The target is the hydrogenase nickel incorporation protein from Fervidicoccus fontis.

Target sequence: MNMHEIAIAQGIIEAIKEKAFHEKISEVKVLFGELQNIDINIVMNYVTMTLESLNIKVKLSYEIREARFKCNKCGYEWSLSDVSLSEDEREMIHFMPEAVHTVVSCPNCKSSDFEVLDGKNVMMLVR

Starting minibinder sequence: MNEIEKILSILSSLIFELIKYVKEDGGDEAKEALKELMEYFGEIRTRLYFLLFFKNGDDNRLYI

Every structure and every effect on binding described here is a computer prediction, not a measurement.

## Round 1: Positions 38 and 46

What happens when the binder takes the swaps M38D+T46N?

Prediction: Binding is much weaker, and the starting design remains the working design. Binder Met38 had rested on target Glu91 and Met92, and Thr46 on target Ile8; now the complex has no reliable arrangement. Aspartate may be repelled by Glu91, and asparagine may suit the nonpolar Ile8 poorly.

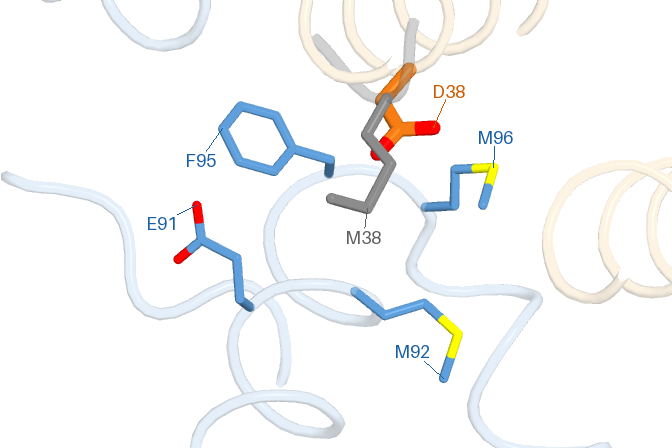
M38D near target Glu91, Met92, Phe95 and Met96, with the old side chain gray, the new one orange and target residues blue. Here and below, any dashes link polar atoms that lie close in one sampled model; the text follows the consensus of the predictions, so the two can differ.

## Round 2: Positions 9 and 19

How does S9L+I19L fare?

Prediction: It comes out ahead and becomes the working design. In the binder's first helix, Ser9 only grazed the target, whereas Leu9 settles against target His101 and Thr102. Leu19 keeps isoleucine's contact with target Asp88. Leucine's longer reach at 9 is a plausible cause, though neither swap is tested alone.

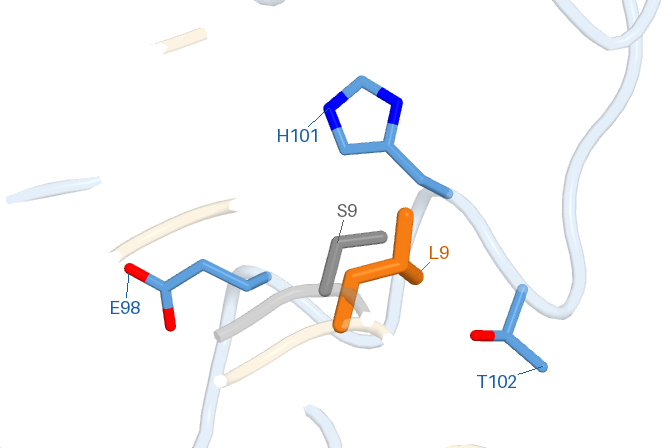
S9L beside target Glu98, His101 and Thr102.

## Round 3: Positions 8 and 41

What does L8V+F41Q do?

Prediction: Modelled binding is far weaker. Binder Val8 still meets target Met96 and Glu98, and Gln41 still meets Met96. With the partners unchanged, one inference is that a smaller side chain and a more polar one cover the oily methionine less well.

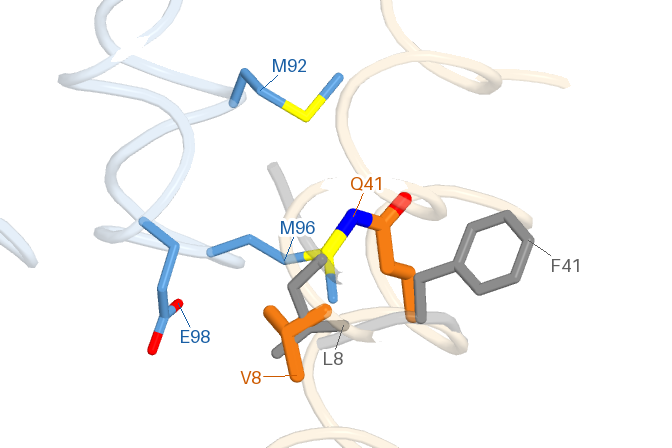
L8V+F41Q around target Met92, Met96 and Glu98.

## Round 4: Positions 13 and 39

Where does S13L+E39W land?

Prediction: Far behind the working design. Binder Leu13 leans on target Thr102, which serine hardly reached, and Trp39 keeps glutamate's contact with target Phe95. Elsewhere, the binder's tail loses hydrogen bonds to target Asn121 and Gln36. The local contacts do not explain the drop.

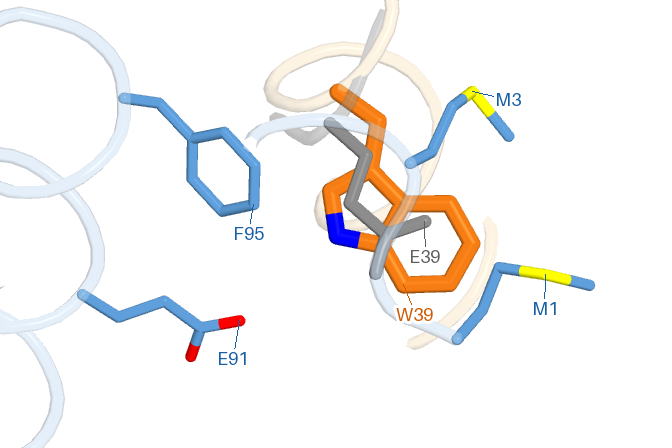
E39W among target Met1, Met3, Glu91 and Phe95.

## Round 5: Positions 5 and 54

What follows from E5R+F54L?

Prediction: Expected binding is much weaker, and the binder's placement becomes uncertain. Its Glu5 had sat near the like charge of target Glu98 while forming a salt bridge with target Lys120. Its Phe54 had covered target Ala15, Glu18 and Lys19. Either reversing the charge or removing the broad ring could be responsible.

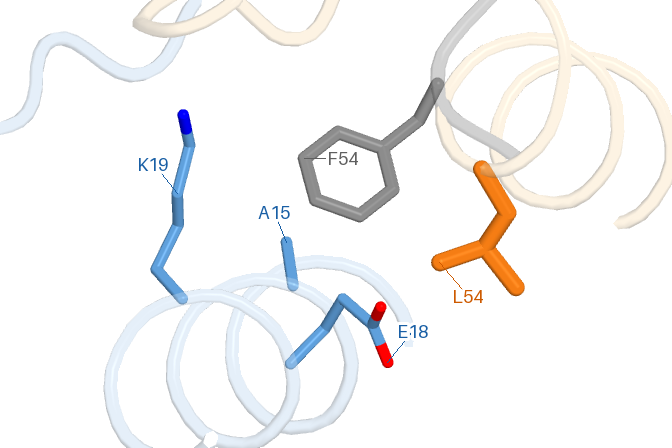
F54L next to target Ala15, Glu18 and Lys19.

## Round 6: Positions 8, 16, 53 and 64

How does L8F+F16L+F53Y+I64L compare?

Prediction: Computed binding is stronger, and all these swaps carry forward. Binder Phe8 offers target Met96 and Glu98 a larger face, which would fit valine's poor showing. Leu16 keeps target Met92 but releases Glu89 and Val103. Position 53 has no lasting contact before or after. In the tail, Leu64 stays on target Ile8 and adds a backbone hydrogen bond to target Asn121. The credit cannot be divided.

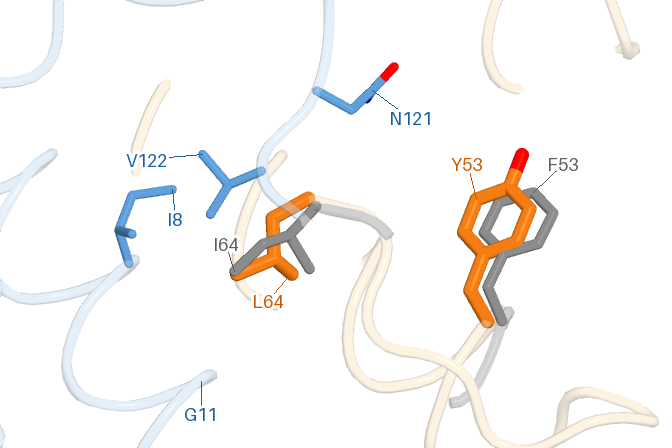
I64L+F53Y, shown with target Ile8, Gly11, Asn121 and Val122.

## Round 7: Positions 9, 12, 15 and 35

What comes of L9N+S12V+I15V+K35N?

Prediction: The design falls far behind. Binder Asn9 merely brushes target Glu98, His101 and Thr102, where leucine had packed. Val12 and Val15 keep their predecessors' partners, including target Met92, while Asn35 loses a faint touch on target Glu91. The loss at 9 is a reasonable suspect, echoing round 2.

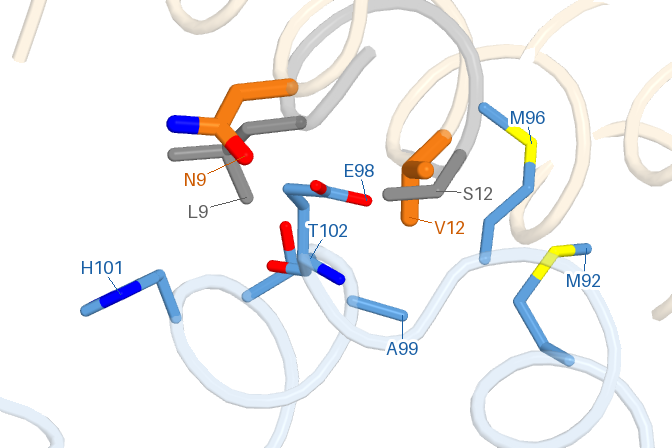
S12V+L9N facing target Met92, Met96, Glu98, Ala99, His101 and Thr102.

## Round 8: Positions 38 and 63

What is the effect of M38I+Y63K?

Prediction: Binding is about level, so the working design stays. Binder Ile38 holds target Met92 and Phe95 but leaves Glu91. Lys63 still touches target Asn121, without tyrosine's hydrogen bond or its contact with target Met123. These losses may be minor, or one swap may offset the other.

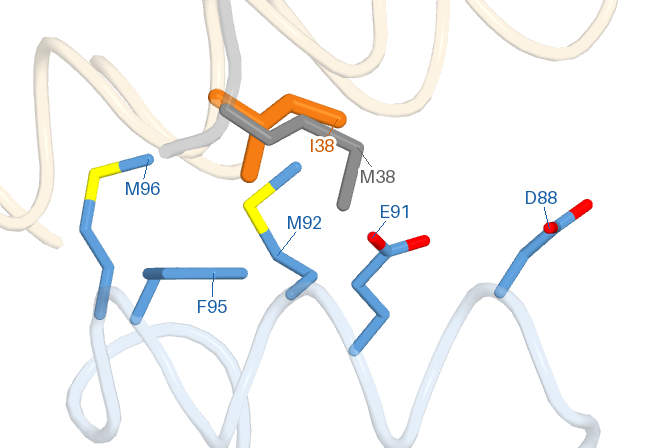
M38I near target Asp88, Glu91, Met92, Phe95 and Met96.

## Round 9: Positions 42 and 62

How does the binder respond to G42L+L62W?

Prediction: Its modelled binding is much weaker. Binder Leu42 presses on target His4 and Phe95, which glycine scarcely touched. Trp62, however, finds no stable partner, whereas leucine had nestled against target Ile12 and Met124. Tryptophan may be too bulky there, and Leu42 may crowd its own site.

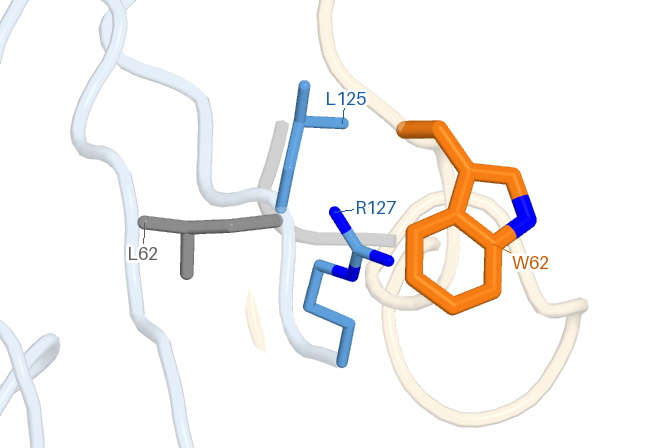
L62W with target Leu125 and Arg127, the old binder overlaid on the new pose.

## Round 10: Positions 20 and 35

What does K20R+K35R bring?

Prediction: Essentially no change, and neither swap is kept. Binder position 20 stays clear of the target, while Arg35 turns lysine's glancing contact with target Glu91 into a salt bridge. Such a pair may add little when water competes for both charges.

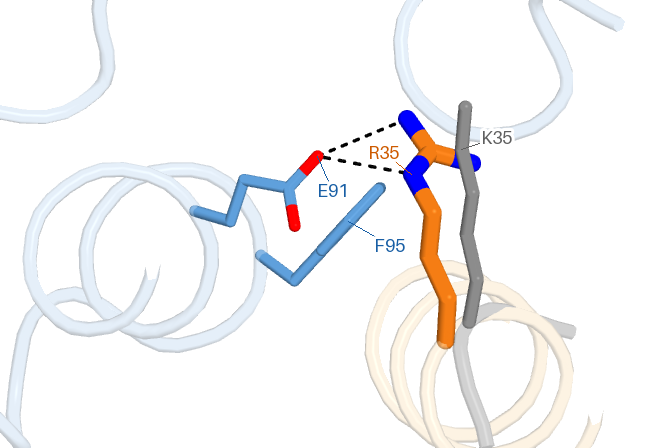
K35R beside target Glu91 and Phe95.

## Round 11: Positions 19 and 64

How does L19Y+L64K turn out?

Prediction: It trails by a wide margin. Binder Tyr19 loses leucine's contact with target Asp88. Lys64 touches target Val122 but gives up Ile8 and the backbone hydrogen bonds to Gln36, Asn121 and Val122. A charge in this nonpolar spot may unseat the tail.

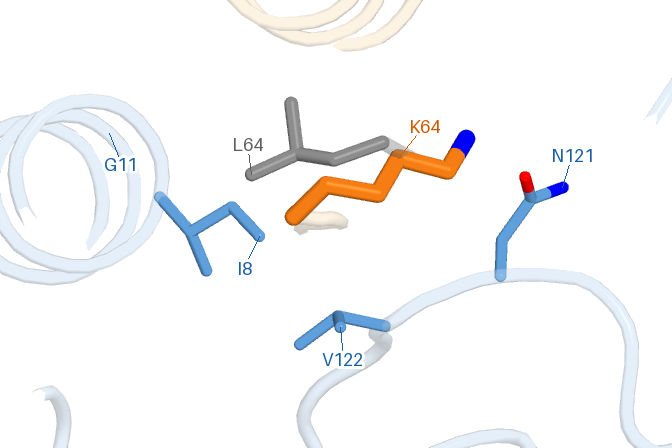
L64K among target Ile8, Gly11, Asn121 and Val122.

## Round 12: Positions 42 and 64

What about G42I+L64Y?

Prediction: Binding is far weaker, with no dependable model of the complex. Binder Gly42 had lain close to target His4 and Phe95, and Leu64 against target Ile8. Both replacements are larger, so crowding is plausible, but either could be at fault.

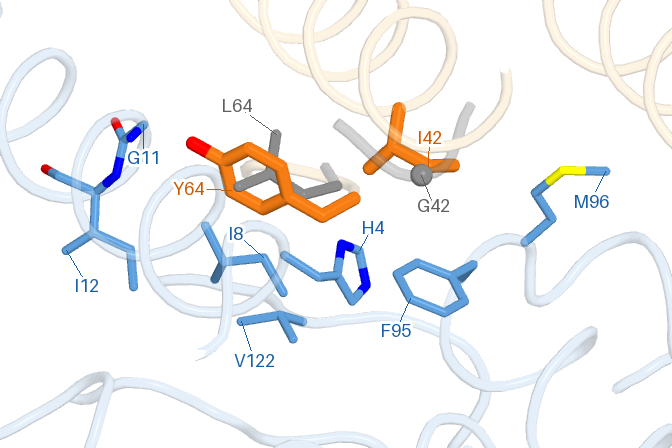
L64Y+G42I with target His4, Ile8, Gly11, Ile12, Phe95, Met96 and Val122.

## Round 13: Positions 31 and 38

Where does K31V+M38I leave the design?

Prediction: It moves ahead and becomes the working design. Binder Ile38 again keeps target Met92 and Phe95 while leaving Glu91, and binder Lys35 gains a salt bridge with target Asp88. Neither residue at 31 has a lasting target contact. Compared with round 8, keeping Tyr63 or adding Val31 could make the difference.

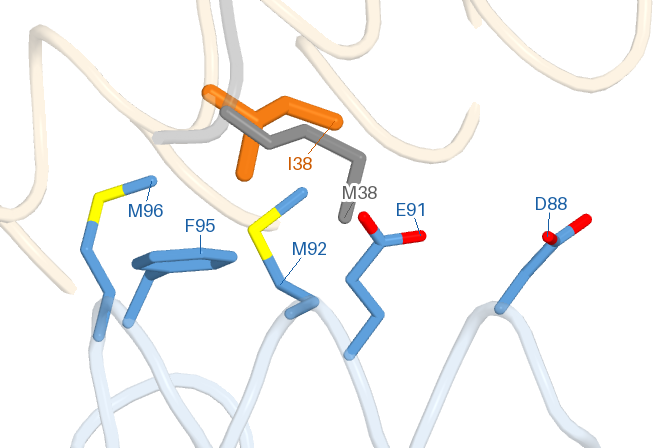
M38I alongside target Asp88, Glu91, Met92, Phe95 and Met96.

## Round 14: Positions 45 and 62

What results from R45Y+L62I?

Prediction: Expected binding is much weaker, and no trustworthy arrangement emerges. Binder Arg45 had lain along target Met96, Pro97 and Glu98, pairing with Glu98's charge, which tyrosine cannot do. Isoleucine at 62 branches nearer the backbone than leucine and may fit target Ile12 and Met124 less well.

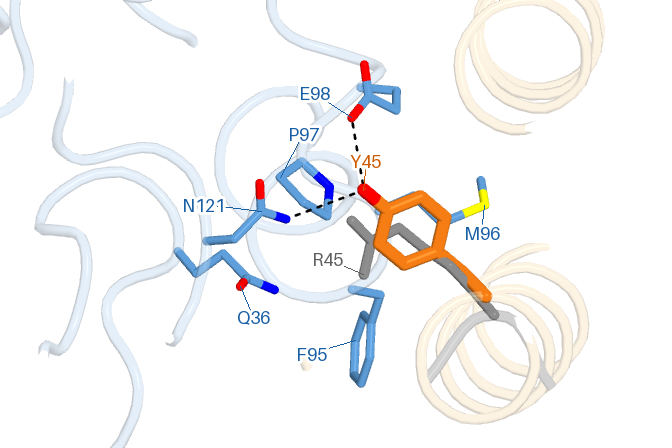
R45Y near target Gln36, Phe95, Met96, Pro97, Glu98 and Asn121.

## Round 15: Positions 5 and 62

How does E5G+L62F perform?

Prediction: It comes out far behind. Binder Gly5 loses target Glu98 and Lys120, and Phe62 keeps target Met124 but misses Ile12. The binder shifts, pulling its Phe8 off target Met96 and Glu98. Glycine may loosen the first helix, or the ring may displace the tail.

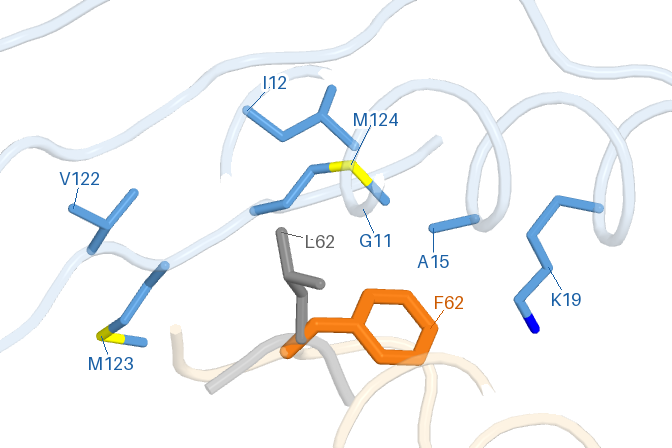
L62F with target Gly11, Ile12, Ala15, Lys19, Val122, Met123 and Met124.

## Round 16: Positions 15 and 43

What does I15T+E43V change?

Prediction: Computed binding is stronger, and both swaps are kept. Binder Thr15 stays on target Met92 and Val43 on target Met3, while binder Leu11 and Glu39 gain contacts with target Met96 and Met3, respectively. Uncharged valine may suit methionine better than glutamate does, though its share is not isolated.

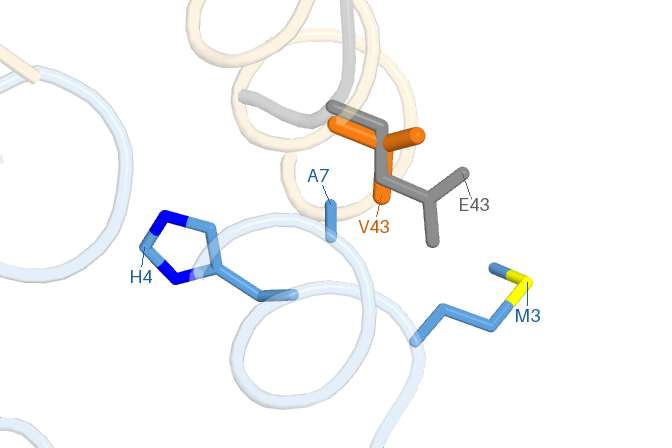
E43V beside target Met3, His4 and Ala7.

## What the predictions favor

The design from round 16 is the best overall, with predicted binding far stronger than at the start and a confidently modelled interface.

Final sequence: MNEIEKIFLILSSLTLELLKYVKEDGGDEAVEALKELIEYFGVIRTRLYFLLYFKNGDDNRLYL

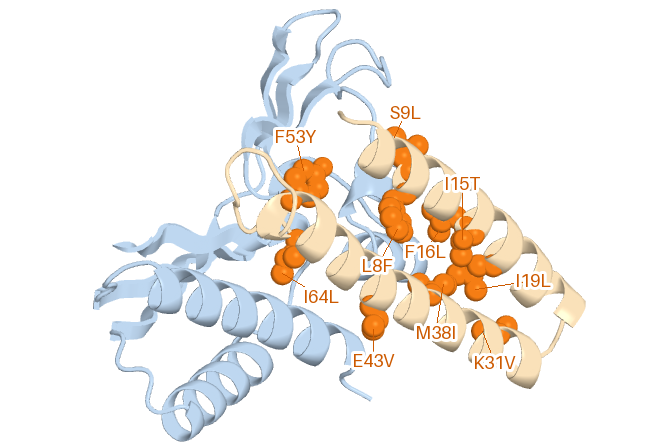
The final complex, with the target pale blue, the binder pale orange and side chains that differ from the start as orange spheres.

Because the swaps come in groups, these preferences are inferences. The predictions favor nonpolar cover for target Met92, Phe95 and Met96, supplied by aromatic rings at binder positions 8 and 41 and aliphatic side chains at 16 and 38. Binder Leu9 reaches target His101. Along the target's first helix, binder Val43, Thr46, Phe50 and Phe54 provide largely nonpolar packing.

In the binder's tail, leucines at 62 and 64 suit target Ile12 and Ile8, while the backbone bonds to target Val122. The favored designs also retain salt bridges from binder Arg45 to target Glu98, Glu5 to Lys120, Arg47 to Glu14 and Lys23 to Asp88.

The predictions argue against bulk at binder Gly42, aromatic rings at 62 or 64, charge at 38 or 64, and small or polar replacements at 8, 9 and 41. This target appears to reward a close fit more than extra size or an added salt bridge.